The binder covered a surface of a Bacillales WYL domain-containing protein made mostly of β-strands, with adjoining loops and a short helical stretch, where hydrophobic side chains lay among charged and polar ones.

Target sequence: MKYILRKHMEEKVPLEIIYLSEQGKITQRKIQVLEIYPGHIHAFCFLRQTKRTFKMNNILSARLIKAKYDQSG

Starting antibody Fv: VH: EVQLVQSGAEVKKPGESLKISCKGSGYDVADLIIGWVRQMPGKGLEWMGVIILDRGVTRYSPSFQGQVTISADKSISTAYLQWSSLKASDTAMYYCARFPKETDKSDSDDDMYVWGKGTTVTVSS VL: QSVLTQPPSASGTPGQRVTISCSGSSSNIGTAAVYWYQQLPGTAPKLFIYRNNNRASGVPDRFSGSKSGTSASLAISGLRSEDEADYYCAAVESSPPSWVFGTGTKVTVL

This is the structural model for those sequences.
């Protein structure tokens, strides 16, 4: 987890998370991490256009969003 | 029509390995978040863990961490539950269930939880 | 491991109202939404109530859910013979994050 968050912030590419909320909803959101804390992060959610708090343990998946030709070459 | 198709009943002896399957028919693989649930004979439902098929990411219930392996083959939209060495106490019904995922295209609805019909596993000497 | 406690059984005659309690803690029901599943004999569970009080598609309006504090309740008004089943509550546990089920309640129609 910490490695991908650091890489996201250094490379300045959007981070996509899959998140389990207390409401039992599983959401997929693109975010910009603003601050990292031991048990949570503060991030800007592009869909909501607002700052949100995400609990670290509830982030099911995180990946960097790259330009499509990065992989195909 | 969308559905979860589980593999057939299994009768095994202690110490044998086993891999059972759950195929998401009619789903895009990106929509497959599959959870596994155990129900021992005459007992209640127990959450085992979940896999996000297109990411290959698993999360286990603490009670089942290290007890089973959850995996997937996303090319055929299939999740698996696997034991390396079965015990008699593994005798149970095993269900798979699909969790809805909300994206920016915003689907609605938590009422789309779909369950497979279950796979009976019997382990006896 | 935390567990949600339900009465083992409940019963009523046709037309009666039956309620099923689900007791949890601050680490689950106290902060998280409650789900209810019906399991008919010999079949897979089916989602009936999601996020405390929303009926799943196709679920009759005689089923309702509520939540207060660290407890939740499923009510069946106008009980019918087809309602005879096992009912399970469920919620997200916060530490560590996981789903947890209730102990289950067998509803019998007399």
């Amino acid at each position: 987890m910490k490695y991908i968050l650091r890489k996201h912030m250094e490379e300045k590419v959007p981070l996509e998370i899959i998140y389990l909320s207390e409401q039992g909803k599983i959401t997929q959101r693109k975010i910009q991490v603003l601050e990292i804390y031991p048990g949570h992060i503060h991030a800007f959610c592009f869909l909501r256009q607002t700052k949100r708090t995400f609990k670290m343990n509830n982030i099911l998946s995180a990946r960097l969003i790259k330009a499509k030709y990065d992989q195909s070459g | 029509e969308v559905q979860l198709v589980q593999s057939g009943a299994e009768v095994k002896k202690p110490g044998e390995s086993l891999k059972i399957s759950c195929k998401g028919s009619g789903y895009d693989v990106a929509d497959l978040i599959i959870g596994w649930v155990r129900q021992m004979p005459g007992k209640g439902l127990e959450w085992m863990g979940v896999i996000i098929l297109d990411r290959g990411v698993t999360r286990y219930s603490p009670s089942f961490q290290g007890q089973v392996t959850i995996s997937a083959d996303k090319s055929i939209s299939t999740a698996y539950l696997q034991w390396s060495s079965l015990k008699a106490s593994d005798t149970a019904m095993y269900y798979c269930a699909r969790f809805p995922k909300e994206t920016d295209k915003s689907d609605s609805d938590d009422d789309m939880y779909v369950w497979g019909k279950g796979t009976t596993v019997t382990v006896s000497s | 491991q935390s567990v949600l406690t339900q009465p083992p059984s409940a019963s009523g005659t046709p037309g009666q109202r039956v309620t099923i309690s689900c007791s949890g803690s601050s680490s689950n029901i106290g902060t998280a939404a409650v789900y209810w599943y019906q399991q008919l004999p010999g079949t897979a569970p089916k989602l009936f109530i999601y996020r405390n009080n929303n009926r799943a598609s196709g679920v009759p309006d005689r089923f309702s859910g509520s939540k207060s504090g660290t407890s939740a309740s499923l009510a069946i008004s106008g009980l019918r013979s087809e309602d005879e089943a096992d009912y399970y509550c469920a919620a997200v546990e916060s530490s560590p994050p996981s789903w947890v089920f209730g102990t289950g309640t067998k509803v019998t129609v007399l």

All structures and binding outcomes here came from computation, with nothing measured. H: and L: mark the antibody's heavy and light chains, each numbered sequentially, and target residues have no prefix. The starting Fv was the initial working design.

The first variant put tyrosine in place of H:Arg55 and aspartate in place of H:Phe99. The predicted effect was strongly negative. The arginine, in CDR-H2, had formed a salt bridge with Glu16, hydrogen-bonded to Ser61 and lain against Ile18 and Arg63, while the CDR-H3 phenylalanine touched Ile26. No reliable pose emerged, but losing the salt bridge and bringing a charge to a hydrophobic contact could each have hurt.

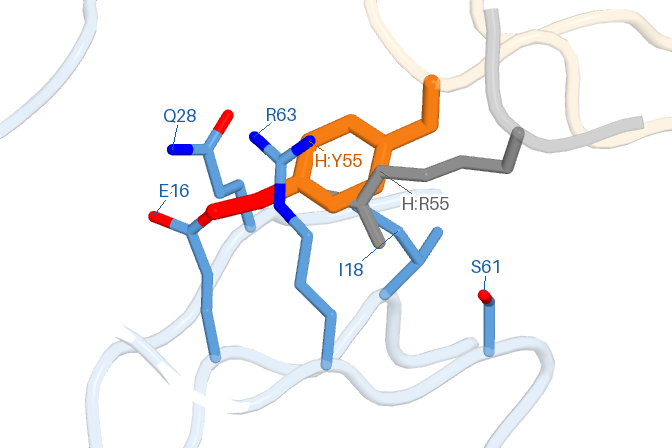
Tyrosine in place of H:Arg55 near Glu16, Ile18, Ser61 and Arg63, with the old side chain gray, the new one orange and target residues blue. Dashes in these pictures mark polar contacts in a single prediction; the text follows the consensus of the predictions, so the two can differ.

Glycine in place of L:Ala32, with proline in place of L:Ala56, had a positive predicted effect. The CDR-L1 alanine had rested on Glu22, whereas glycine only grazed Glu22 and Gln23. Position L:56 had no steady contact either way, and L:Arg51 lost its packing against Gln23. These contacts did not explain the gain. Both edits entered the working design.

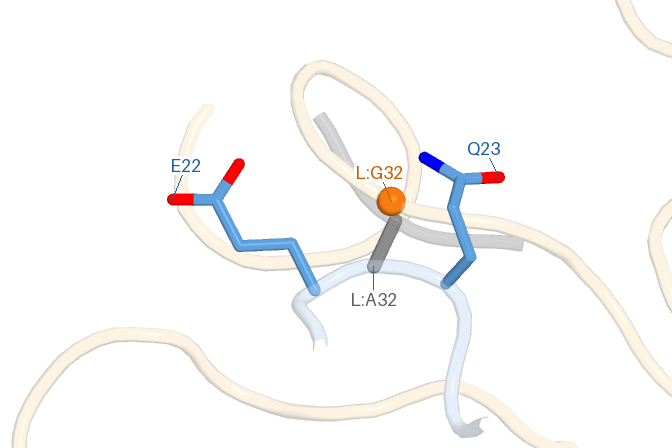
Glycine in place of L:Ala32, beside Glu22 and Gln23.

Next came tryptophan in place of H:Pro100, glutamate in place of L:Arg51 and leucine in place of L:Pro97. The predicted effect was sharply negative. Glutamate turned a like-charge encounter with Lys25 into a salt bridge, leucine traded Asn57 for Leu20 while keeping Asn58, and tryptophan, like proline, only brushed Ile26. However, H:Glu102 lost its packing on Lys25 and its bonds to Arg29. An attractive new charge pair was not enough to carry this combination.

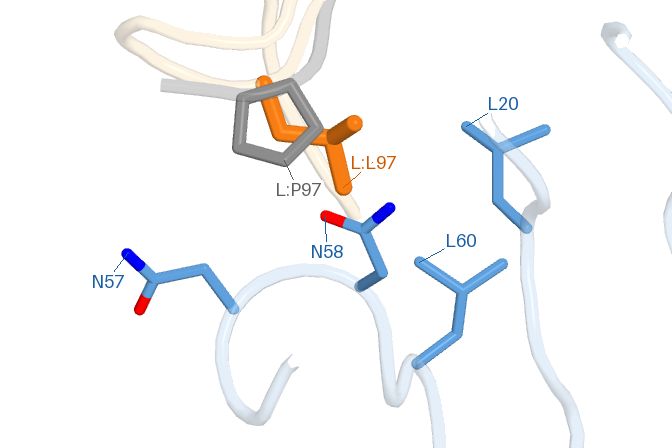
Leucine in place of L:Pro97, among Leu20, Asn57, Asn58 and Leu60.

With leucine in place of H:Arg59 and tyrosine in place of H:Pro100, the predicted effect was again heavily negative. The CDR-H2 arginine had packed against Leu60 and hydrogen-bonded to the Asn57 backbone, a bond that leucine's side chain cannot make. The proline scarcely met Ile26 but may have shaped CDR-H3. The variant had no dependable pose to check either idea against.

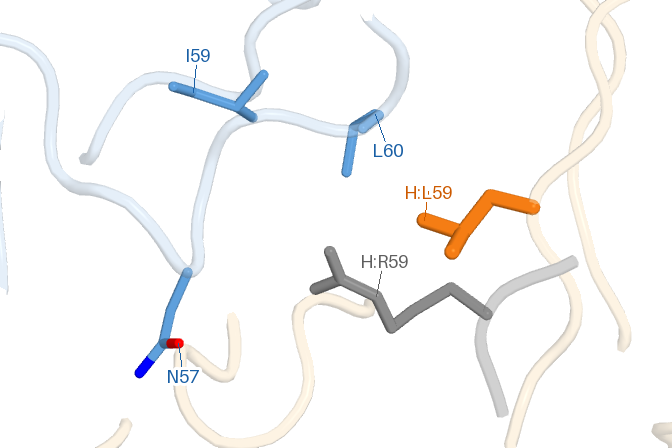
Leucine in place of H:Arg59, near Asn57, Ile59 and Leu60.

Serine in place of H:Asp111 and lysine in place of L:Arg51 gave a large negative predicted effect. The aspartate had no steady target contact, and lysine preserved the charge that arginine had held against Lys25. Although the edits looked mild, the complex could not be modelled with confidence, and the old contacts offered no clear reason.

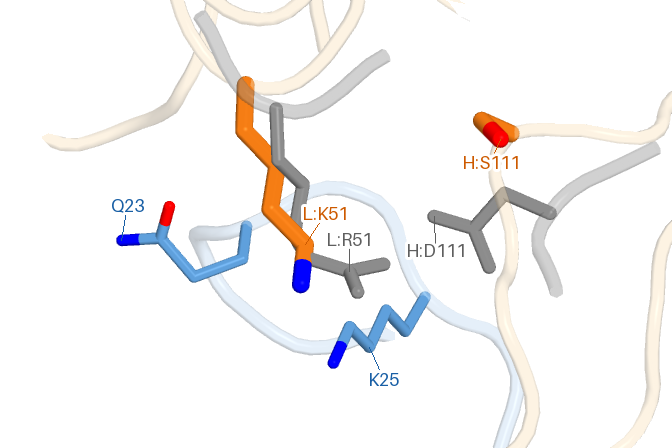
Lysine in place of L:Arg51 and serine in place of H:Asp111, with Gln23 and Lys25.

Another variant combined lysine in place of H:Arg55, serine in place of H:Pro100 and proline in place of H:Glu102. Its predicted effect was strongly negative. The glutamate had formed salt bridges with Lys25 and Arg29 and paired its backbone with Ile26 and Gln28. Proline lacks both the charge and the backbone NH, so it plausibly disrupted that pairing. With no trustworthy pose, the edits at the Glu16 and Ile26 contacts also remained suspects.

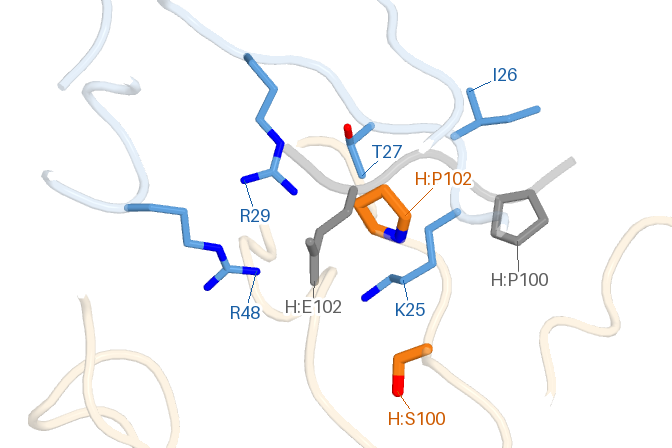
Proline in place of H:Glu102 and serine in place of H:Pro100, near Lys25, Ile26, Thr27 and Arg29.

Tyrosine in place of H:Arg55 and aspartate in place of H:Phe99 returned, joined by phenylalanine in place of H:Lys101. The predicted effect remained deeply negative, and the pose uncertain. The lysine had touched and hydrogen-bonded to Gln28. A phenyl ring cannot supply that bond, but the other two edits had already fared badly without it.

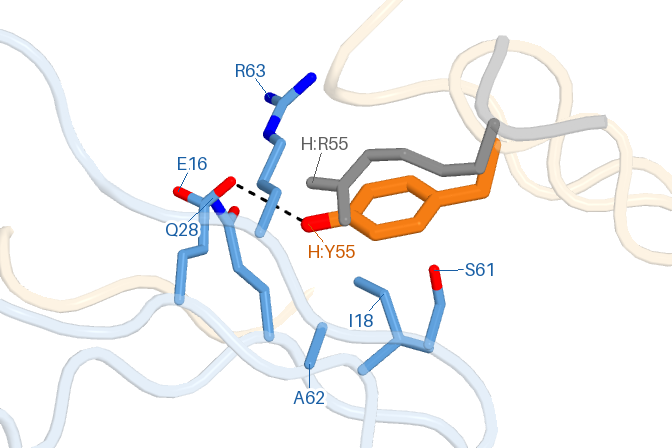
Tyrosine in place of H:Arg55, with Glu16, Ile18, Gln28, Ser61 and Arg63.

For proline in place of H:Arg59, leucine in place of H:Asp104 and glutamate in place of H:Asp109, the predicted effect was severely negative. The aspartates had lain against Leu47 and just within reach of Lys25, respectively. No convincing pose was found. Proline could not replace arginine's bond to Asn57 and may also have strained the local backbone.

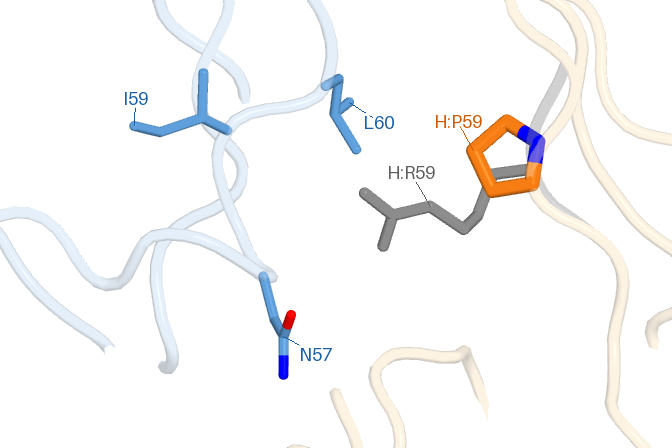
Proline in place of H:Arg59, laid onto the earlier design's pose beside Asn57, Ile59 and Leu60.

Phenylalanine in place of H:Arg59 and in place of H:Tyr113 produced a strongly negative predicted effect. The tyrosine had only skimmed Gly24 and lost just a hydroxyl, so removing arginine's hydrogen bond seemed the likelier cause, though no reliable pose supported that inference.

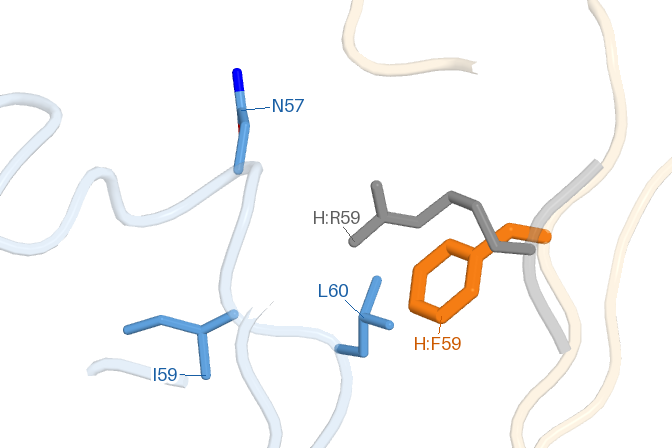
Phenylalanine in place of H:Arg59, laid onto the earlier design's pose near Asn57, Ile59 and Leu60.

Valine in place of H:Arg55, alanine in place of H:Arg59 and isoleucine in place of L:Tyr35 had a negative predicted effect. Valine made only glancing contacts, and alanine kept Leu60 without bonding to Asn57. Isoleucine lost tyrosine's hydrogen bond to the Gln23 backbone and its packing on Gly24. The binder shifted, bringing H:Val57 against Glu16 and Ile18 and H:Ile52 from Leu60 to Gln28, while H:Lys101 left Gln28. The new packing apparently did not repay the lost polar bonds.

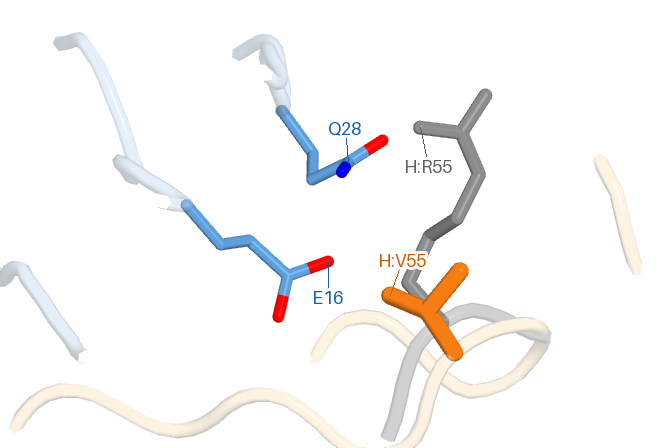
Valine in place of H:Arg55 near Glu16 and Gln28, with the old binder laid onto the new pose.

When leucine was put in place of H:Phe99 and tyrosine in place of L:Trp99, the predicted effect was negative. Leucine still packed against Ile26, but tyrosine only brushed Gly24, which tryptophan had covered. Glycine leaves backbone exposed, and the broader ring may have suited it better. L:Arg51 regained Gln23, while H:Glu102 lost Arg29 and H:Asp104 lost Leu47.

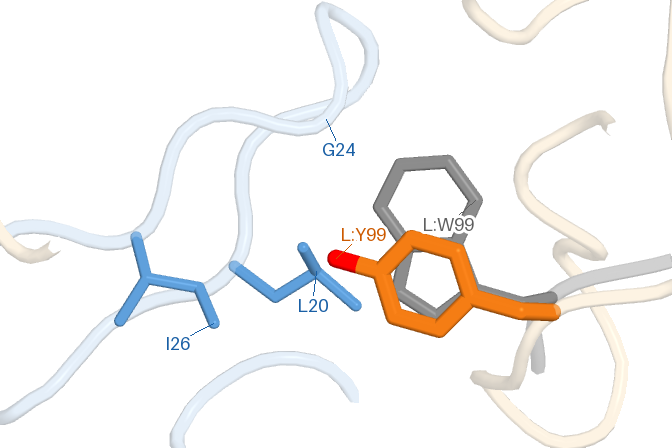
Tyrosine in place of L:Trp99, facing Leu20, Gly24 and Ile26.

Proline in place of H:Leu53, tyrosine in place of H:Ser108 and alanine back in place of L:Gly32 together had a large negative predicted effect. Neither heavy-chain position had steadily touched the target, and the glycine barely reached Glu22 and Gln23. No credible pose resulted. Proline might have distorted CDR-H2, but the contacts could not settle the cause.

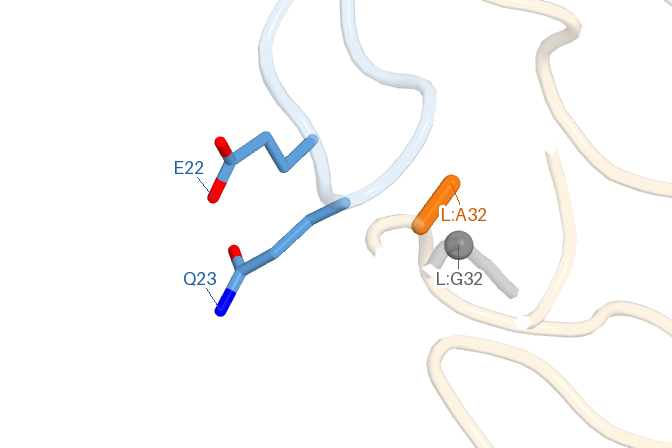
Alanine in place of L:Gly32, next to Glu22 and Gln23.

Tyrosine in place of H:Ser108 was then combined with lysine in place of H:Met112 and threonine in place of L:Ser98. The predicted effect was positive. Where serine had made no steady contact, tyrosine packed against Lys25 and Ile26, and a ring suits such aliphatic surfaces. The other two positions stayed clear of the target. H:Lys101 gained Thr27, while H:Glu102 lost its packing on Lys25 and its bonds to Arg29. The tyrosine was a plausible but unisolated source of the gain, and all three edits joined the working design.

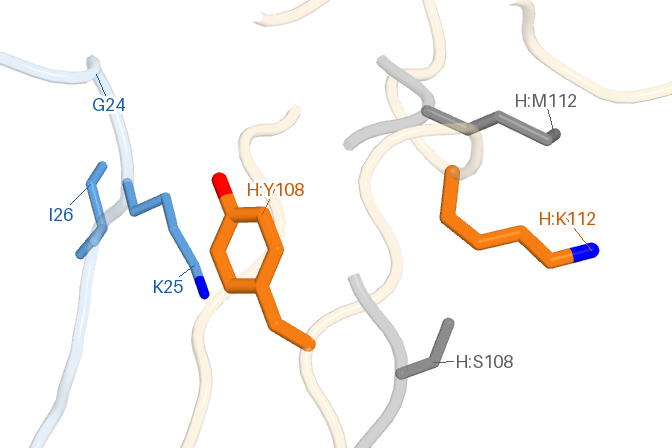
Tyrosine in place of H:Ser108 and lysine in place of H:Met112 near Gly24, Lys25 and Ile26, with the old binder laid onto the new pose.

Isoleucine in place of H:Pro100, tyrosine in place of H:Asp104 and isoleucine in place of L:Tyr35 brought a sharply negative predicted effect. Both heavy-chain positions touched the target only lightly, before and after. At L:35, the Gln23 hydrogen bond and firm Gly24 contact again disappeared. H:Lys101 also left Ile26 and Thr27, and H:Thr103 left Gln28, losses that new contacts with Leu20, Glu22 and Lys25 apparently did not offset.

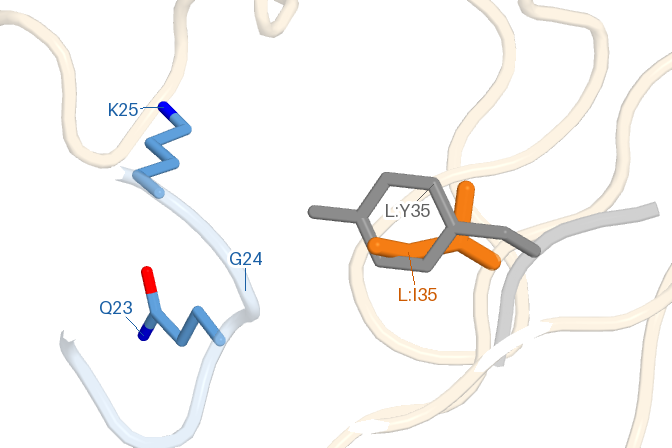
Isoleucine in place of L:Tyr35, beside Gln23, Gly24 and Lys25.

With valine in place of H:Ile52 and glutamate in place of H:Arg59, the predicted effect was strongly negative. The shorter valine kept Ile18 but lost Leu60. Glutamate touched Leu60 yet could not donate arginine's hydrogen bonds to the Asn57 and Ile59 backbone. L:Ala33 gained a backbone bond with Glu22, seemingly too little compensation.

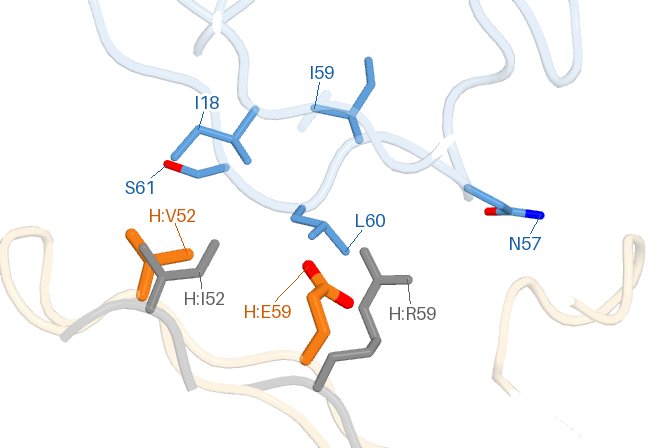
Glutamate in place of H:Arg59 and valine in place of H:Ile52, near Ile18, Asn57, Ile59 and Leu60.

The best design overall carried L:Gly32, L:Pro56, L:Thr98, H:Tyr108 and H:Lys112. Its predicted binding improved on the start, with moderate confidence in the modelled interface.

Final sequence: VH: EVQLVQSGAEVKKPGESLKISCKGSGYDVADLIIGWVRQMPGKGLEWMGVIILDRGVTRYSPSFQGQVTISADKSISTAYLQWSSLKASDTAMYYCARFPKETDKSDYDDDKYVWGKGTTVTVSS VL: QSVLTQPPSASGTPGQRVTISCSGSSSNIGTGAVYWYQQLPGTAPKLFIYRNNNRPSGVPDRFSGSKSGTSASLAISGLRSEDEADYYCAAVESSPPTWVFGTGTKVTVL

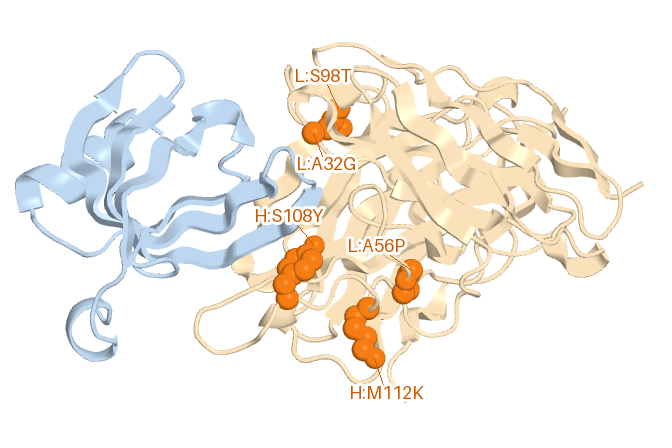
The final complex, with the target pale blue, the binder pale orange and side chains that differ from the start as orange spheres.

The predictions favored a binder that paired its backbone with Ile26 and Gln28 through H:Glu102, whose acidic side chain finally met Lys25 and Arg48, with H:Lys101 bonding to Gln28. They favored hydrophobic cover from H:Ile33, H:Phe99 and H:Tyr108 around Ile26, H:Ile52 on Ile18 and Leu60, and L:Trp99 on Gly24. Long hydrogen-bond donors suited the polar sites: H:Arg55 at Glu16 and Ser61, H:Arg59 at the Asn57 and Ile59 backbone, and L:Tyr35 at the Gln23 backbone. Since edits always came in groups, these preferences remained inferences, but the predictions argued against replacing those donors, putting charge at H:99, removing H:Pro100 or introducing proline at heavy-chain contact positions.